Minibinder variants against the cytochrome c-type subunit of trimethylamine N-oxide reductase

The target is the cytochrome c-type subunit of trimethylamine N-oxide reductase from Enterobacteriaceae.

Target sequence: MPDIPGMVKRKLEASNDIYQTFIAHSIDTPEKFEAKRAELAEREWARMKENNSATCRSCHNYDAMDHAKQHPEAARQMKVAAKDNQSCIDCHKGIAHQLPDMSSGFRKQFDELRASANDSGDTLYSIDIKPIYAAKGDKEASGSLLPASEVKVLKRDGDWLQIEITGWTESAGRQRVLTQFPGKRIFVASIRGDVQQQVKTLEKTTVADTNTEWSKLQATAWMKKGDMVNDIKPIWAYADSLYNGTCNQCHGAPEISHFDANGWIGTLNGMIGFTSLDKREERTLLKYLQMNASDIAGKAHGDKKEEK

Starting binder sequence: MTPLEKILELIESGESDLFELFVFLAELVEDGGITLEQAKEAYRAMRRRFPDDKGFEDTFEELLGEEELKAVQ

Folding the sequences together gives this model.
């Protein structure tokens, strides 16, 4: 694509960094924007139809589901449903008042994870959304660290940690969001204000699909101790329980890798209103799905602890 | 297409989550791309699109601040 897409992107960047990061990579004129929107909508409907078909067959074939990965009470009830030959229609119709409330199981697991919080070590992982600050003792946060995000500890000072956060952002944008991979909307942190003045650019790459340059940034910030662990594995174990207790109850065992990482955002948006999840649970679930998505799982499958 | 029209389209598409939309809103406000009244309109549209989001106000306050949250409510 010639320079016209870049010029349109720059004008939109005068108004929006995140628009360039998340949506506009293939949109460079109003006419192309409308056509791309229709294409994206059709693609999402196709994905939903395929997922629903697989989910219905999973409910009808309960014996094929991996009950061992679910919370024990969910696994017991799924075995009962298989024995009673319950249909997908029964789960779909009665989700609000016929299914057990599985939230106590994964919420207890979160309480156990939080109780195991550990600020020791050079590498830590967040279990909750955490405010970050440009200086120790600042009253206003200058960003946030999202769940399941890796930081390096530079200094410990009382109740404070000085940390180093690494992630990707579009080079031409406002650089307010750090992602796990270039071009993938898997969020590590938001940064703003004085924290943006404390970044180093480590490297740059071009994302081929959008022909956009992305920068790998290393931001220095401060945060309070608490809600960190020094091993990512317990976080993913919790997230797996969260997934099985939320998404897997009525839909069976859908293949998470059916959708790509960016596609999971829209797919989960369409489903999240039927859940009782809070903000941290939603962020953790989305990141779990994205890290197991079709375009990610091959990169991170054997190294989930390193992918955070 | 105005900056307000663009954010409203993103809200209605369902292809962005609330975190992404609030970061976009924050950037538009900081850049002067929309007025406070336009920010109120975007906030209400997000409210209508995501009526069951449990972290709505917390996410807004985290990105834009407590005073801005009060201003758009």
């Amino acid at each position: 694509m010639p320079d016209i897409p870049g010029m349109v992107k720059r004008k939109l960047e005068a108004s929006n960094d995140i628009y360039q990061t998340f949506i506009a990579h293939s949109i460079d004129t109003p006419e192309k924007f409308e056509a791309k929107r229709a294409e994206l909508a059709e693609r999402e409907w196709a994905r939903m139809k395929e997922n629903n078909s697989a989910t219905c067959r999973s409910c009808h074939n309960y014996d094929a589901m991996d009950h061992a990965k679910q919370h024990p009470e969910a696994a017991r009830q799924m075995k009962v449903a298989a024995k009673d030959n319950q249909s997908c229609i029964d789960c779909h119709k009665g989700i609000a008042h016929q299914l057990p409330d599985m939230s106590s199981g994964f919420r207890k697991q979160f309480d156990e994870l939080r109780a195991s919080a550990n600020d020791s070590g050079d590498t830590l992982y967040s279990i909750d959304i955490k405010p970050i600050y440009a200086a120790k003792g600042d009253k206003e946060a200058s960003g946030s660290l999202l769940p399941a995000s890796e930081v390096k500890v530079l200094k410990r000072d009382g109740d404070w940690l000085q940390i180093e956060i690494t992630g990707w952002t579009e080079s031409a944008g406002r650089q307010r969001v750090l992602t796990q991979f270039p071009g993938k909307r898997i969020f590590v942190a938001s940064i703003r204000g004085d924290v943006q003045q404390q970044v180093k650019t480590l490297e740059k790459t071009t994302v081929a699909d959008t022909n956009t340059e992305w920068s790998k940034l290393q931001a220095t910030a401060w945060m309070k101790k608490g809600d960190m662990v020094n091993d990512i594995k317990p976080i993913w174990a919790y997230a797996d329980s969260l997934y099985n207790g939320t998404c897997n109850q009525c839909h069976g065992a859908p293949e998470i890798s059916h959708f790509d990482a960016n596609g999971w955002i829209g797919t989960l948006n369409g489903m999240i209103g039927f859940t009782s999840l809070d903000k941290r649970e939603e962020r953790t679930l989305l990141k779990y799905l994205q890290m197991n998505a079709s375009d990610i799982a091959g990169k991170a499958h054997g190294d989930k602890k390193e992918e955070k | 297409m105005t900056p307000l029209e663009k954010i409203l389209e993103l809200i209605e598409s369902g292809e962005s989550d609330l975190f992404e939309l609030f970061v976009f809103l924050a950037e538009l406000v900081e850049d002067g791309g929309i007025t406070l009244e336009q920010a109120k309109e975007a906030y209400r549209a997000m409210r209508r699109r995501f009526p069951d989001d449990k972290g709505f106000e917390d996410t807004f306050e985290e990105l834009l601040g407590e005073e801005e949250l009060k201003a758009v409510q």

All structures and effects on binding here are computed from a model's assessment of the interface, and none is measured.

1. Glu27→Arg, in helix 2 of the starting binder, is predicted to bind more weakly. Glu27 lies against the target's Arg174 and Arg176, whereas the variant cannot be placed reliably on the target. Putting a positive side chain beside these arginines probably turns attraction into repulsion. The starting binder remains the template, the design on which the next variant is built.

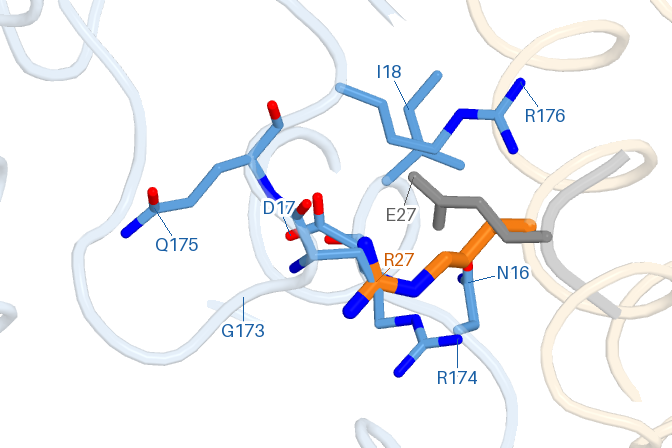
Glu27→Arg overlaid on the template's pose near target Arg174 and Arg176, with the old side chain gray, the new one orange and target residues blue. In every panel, a dashed line is a polar contact in that particular model; the text counts only contacts that most of the models share.

2. Leu10→Trp, in helix 1, is disfavored by the calculation. The leucine only grazes target Ile23, and with tryptophan the model finds no convincing arrangement of the complex. So slight a contact explains little, though the bulky ring may crowd the target or the binder's own helices. Leu10 stays.

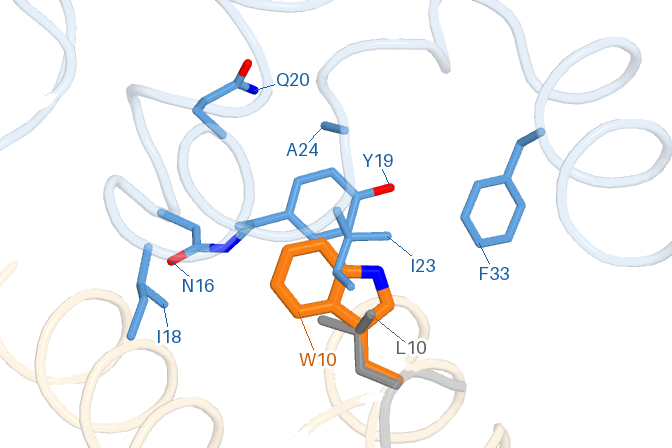
Leu10→Trp overlaid on the template's pose, with target Tyr19, Ile23 and Phe33.

3. With Asp53→Arg, in a binder loop, the modelled interface improves. The aspartate sits close to the like charge of target Glu282. Arginine instead packs against that glutamate, forms a salt bridge with it and hydrogen-bonds to target Asn269, so the charge reversal is the likely source of the gain. The binder also shifts, bringing its Asp17 against target Phe187 and its Phe19 against target Val177. This variant becomes the template.

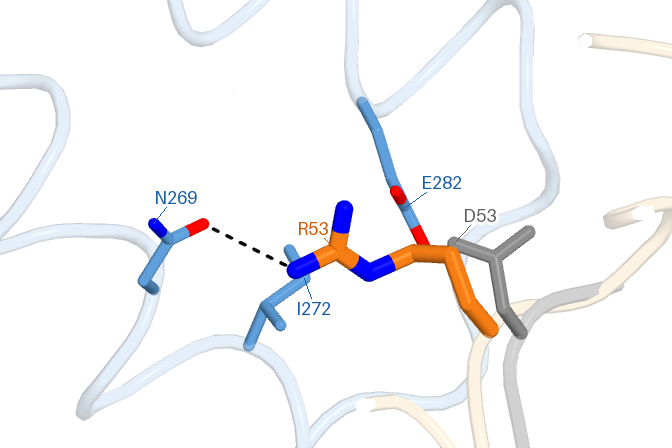
Asp53→Arg with target Asn269, Ile272 and Glu282.

4. Phe24→Asn, in helix 2, makes the modelled interaction weaker. Phe24 rests on target Tyr19 in the starting design but has no consistent partner in the current template, and the asparagine variant has no dependable pose. Direct contacts do not explain the loss; the ring may support the binder's fold, and asparagine is generally a poor helix former. The template is unchanged.

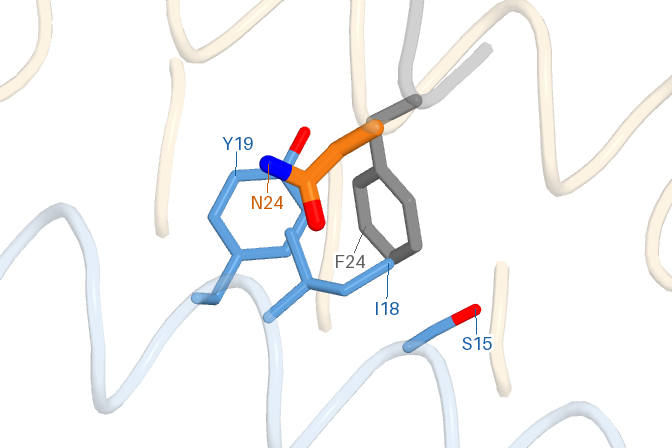
Phe24→Asn overlaid on the template's pose, with target Ser15, Ile18 and Tyr19.

5. The loop mutations Gly33→Glu and Asp52→Phe, made together, give a variant predicted to bind much more tightly. Gly33 has no regular contact, while Glu33 forms a salt bridge with target Arg174. Asp52 only brushes target Gly273, while Phe52 packs against both Gly273 and Arg37 of the target. As the pose adjusts, binder Glu27 gains a salt bridge to target Arg174, and binder Glu30 exchanges that arginine for target Arg192. Better charge pairing and added packing could both contribute, and this variant cannot separate them. Both mutations enter the template.

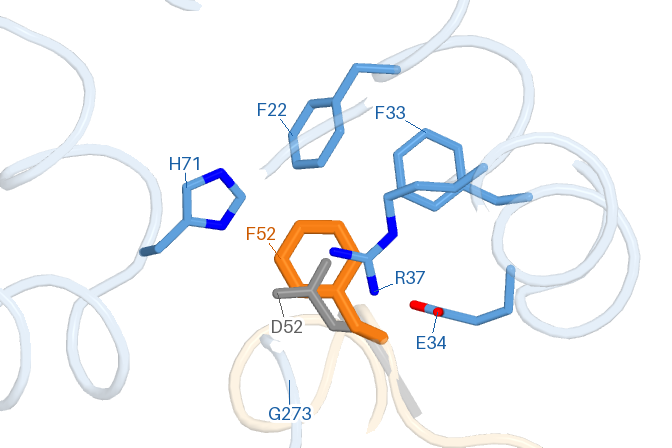
Asp52→Phe near target Arg37 and Gly273, with the previous binder superposed on the new pose.

6. When Glu30→Met in helix 2 is combined with the loop mutation Arg53→Lys, the modelled interface deteriorates sharply. In the template, Glu30 forms salt bridges with target Arg176 and Arg192, and Arg53 engages target Asn269, Ile272 and Glu282. The variant's position on the target is uncertain. Methionine removes a complementary charge, and lysine lacks arginine's reach and broad hydrogen-bonding group, so either or both could be responsible. Neither is kept.

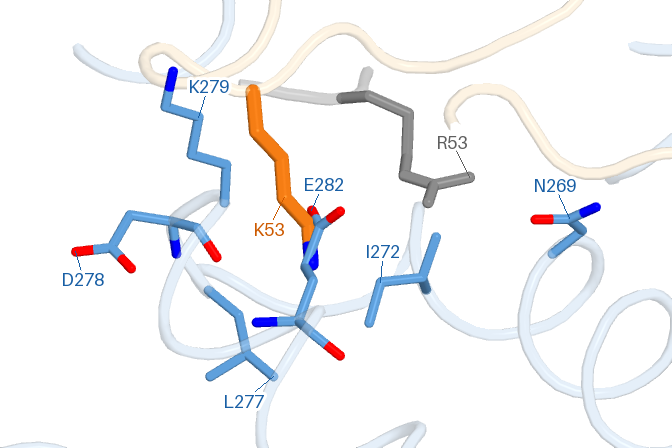
Arg53→Lys overlaid on the template's pose, with target Asn269, Ile272 and Glu282.

7. Lys54→Ile, in the same loop as Arg53, is predicted to weaken binding. Lysine hydrogen-bonds to the backbone of target Ser276 and lies against target Asp278. Isoleucine touches both residues, but its side chain offers neither a hydrogen bond nor a positive charge beside the aspartate, which plausibly accounts for the loss. The template retains Lys54.

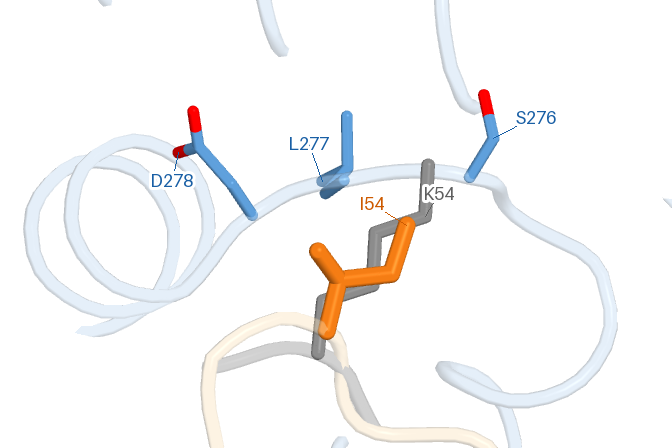
Lys54→Ile beside target Ser276, Leu277 and Asp278, with the template superposed on the new pose.

8. Glu27→Trp, in helix 2, is strongly disfavored by the calculation. Glutamate packs against target Arg174 and Arg176 and forms a salt bridge with the former. Tryptophan keeps only the packing against Arg174, and the binder adopts a different pose. Together with variant 1, this suggests that the site needs a negative charge that a large side chain cannot replace. Glu27 stays.

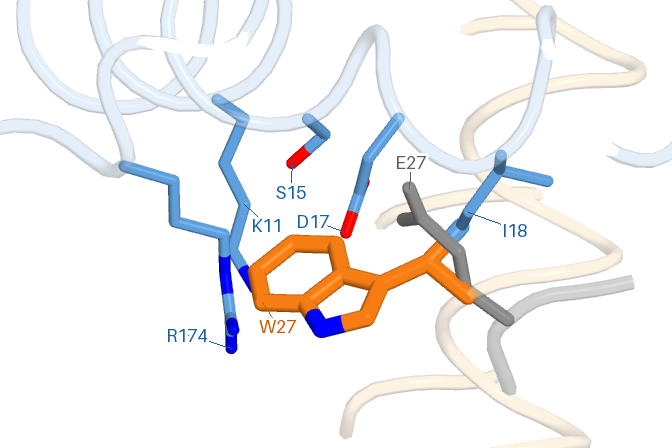
Glu27→Trp near target Ile18 and Arg174, with the template superposed on the new pose.

9. Leu28→Lys, also in helix 2, leaves predicted binding about the same. Leucine makes only glancing contact with target Arg174, and lysine finds no lasting partner, consistent with a peripheral position. The pose shifts at no evident net cost, although binder Glu15 loses its backbone hydrogen bond to target Arg185, and binder Glu30 and Glu33 lose their salt bridges to target Arg192 and Arg174, respectively. The mutation is not carried forward.

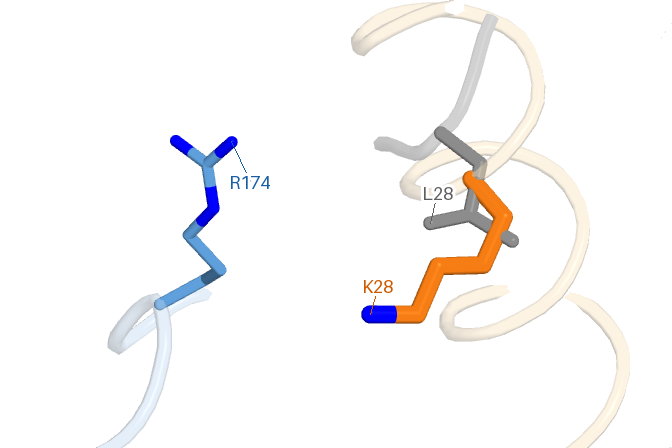
Leu28→Lys with target Arg174.

10. With Asp17→Ser, in the loop before helix 2, the modelled interaction gets stronger. Aspartate packs against target Phe187 and Ile265 and forms a salt bridge with target Arg283, whereas serine just reaches target Ile265 and Asn269. The local contacts therefore do not explain the gain. The smaller residue may let the binder settle better: its Phe19 gains target Val177 and Arg283 while leaving Ala189, and its Asp31 packs against target Arg174, though some other contacts lapse. Ser17 joins the template.

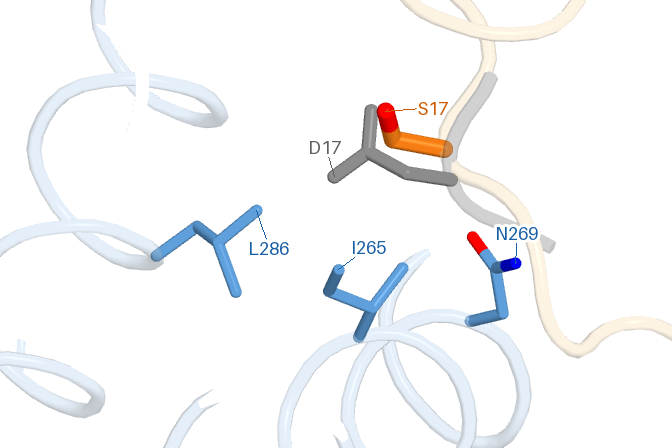
Asp17→Ser near target Ile265, Asn269 and Leu286, with the previous binder superposed on the new pose.

11. Phe60→Ala, in helix 4, is favored by the calculation. Neither side chain contacts the target consistently, so the effect is presumably indirect, perhaps through repacking of the binder's helices. In the shifted pose, binder Glu20 packs against target Arg185 and binder Lys54 against target Leu277, although that lysine also approaches the positive charge of target Arg107. This variant is the new template.

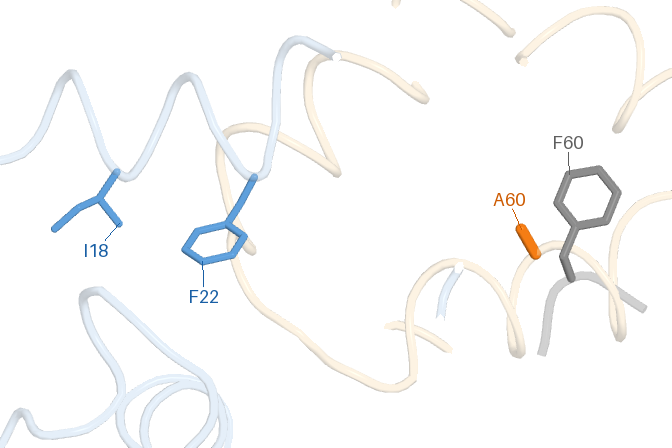
Phe60→Ala with target Ile18 and Phe22.

12. Phe19→Thr, in helix 2, is predicted to bind far more weakly. The phenyl ring sits among target Leu146, Val177, Phe187, Ser190 and Arg283. Threonine packs only against Phe187 and makes a hydrogen bond to Arg283. It appears too small and polar to fill this largely hydrophobic patch, and contacts gained elsewhere do not compensate. Phe19 is retained.

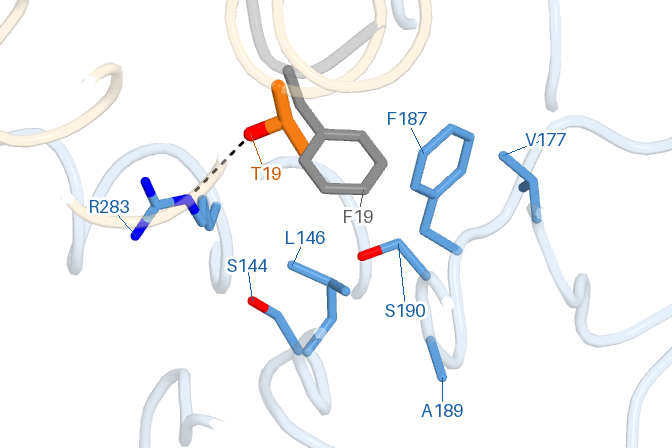
Phe19→Thr with target Leu146, Val177, Phe187, Ser190 and Arg283.

13. After the loop mutation Phe52→Asn, the modelled interface is about as good as before. In this template Phe52 only skims target Gly273, and asparagine has no persistent contact. The ring thus seems dispensable here. The gain in variant 5 may owe more to adding Glu33 or removing Asp52, though the pose has moved since then. The template keeps Phe52.

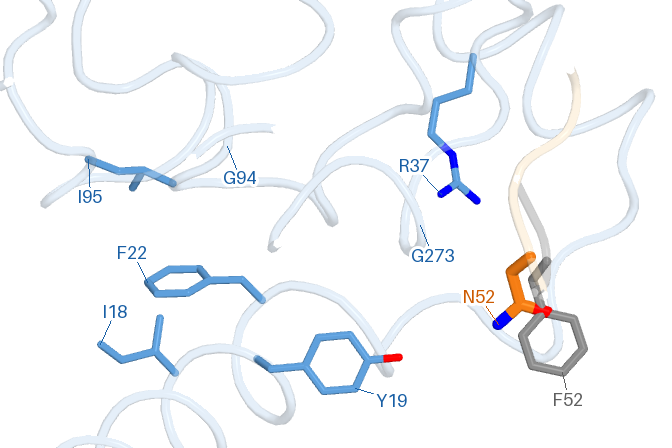
Phe52→Asn with target Tyr19, Phe22, Arg37 and Gly273.

14. Asp58→Tyr, in helix 4, makes the modelled interaction much weaker. Both residues pack against target Lys279 and make a backbone hydrogen bond with it, so these contacts alone do not explain the drop. Possible causes are the loss of negative charge near that lysine and a shift that separates binder Phe19 from target Arg283. The mutation is set aside.

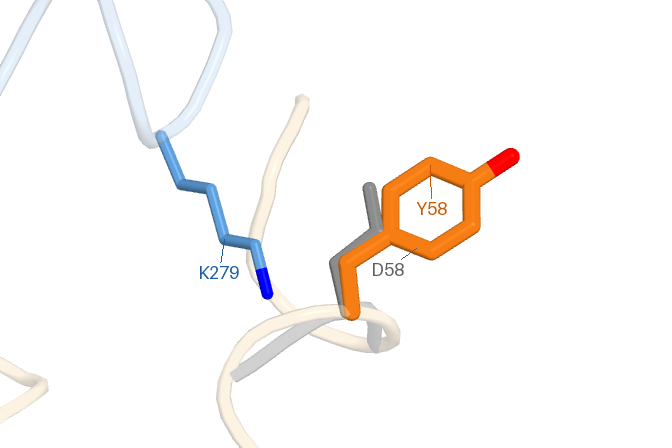
Asp58→Tyr beside target Lys279, with the template superposed on the new pose.

The best design overall is variant 11, which carries Asp17→Ser, Gly33→Glu, Asp52→Phe, Asp53→Arg and Phe60→Ala. It is predicted to bind much more tightly than the starting binder, and its interface is modelled with confidence.

Final binder sequence: MTPLEKILELIESGESSLFELFVFLAELVEDGEITLEQAKEAYRAMRRRFPFRKGFEDTAEELLGEEELKAVQ

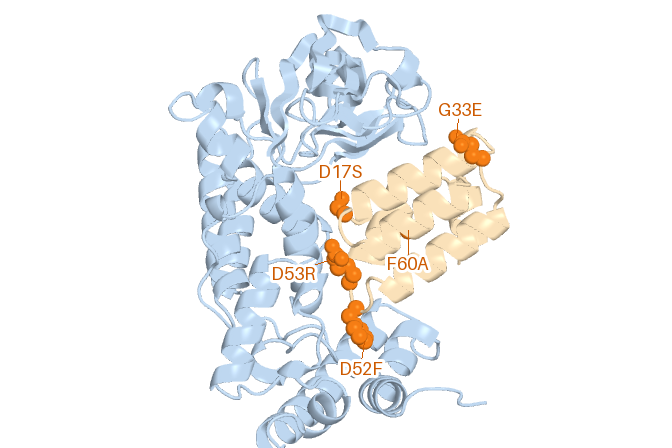
The final complex, with the target pale blue, the binder pale orange and the side chains that differ from the start shown as orange spheres.

Against this target, the predictions favor a hydrophobic anchor flanked by complementary charges. Binder position 19 suits a large nonpolar side chain such as phenylalanine, set against target Leu146, Val177 and Phe187, with binder Val23 alongside. Acidic side chains at binder positions 20, 27, 30, 31 and 33 face the target's Arg174, Arg176 and Arg185, and the evidence is clearest for Glu27. Binder Asp58 and Glu62 similarly meet target Lys279. The binder's loop at 53 and 54 prefers the opposite charge, with arginine toward target Glu282 and Asn269 and lysine beside target Asp278.

The calculations also favor small residues at binder positions 17 and 60, apparently for indirect reasons, and tolerate lysine at 28 and asparagine at 52. They argue against a small polar residue at 19, a basic or aromatic one at 27, and an acidic one at 53. Tryptophan at 10, asparagine at 24, isoleucine at 54, tyrosine at 58 and the pairing of Met30 with Lys53 are likewise disfavored.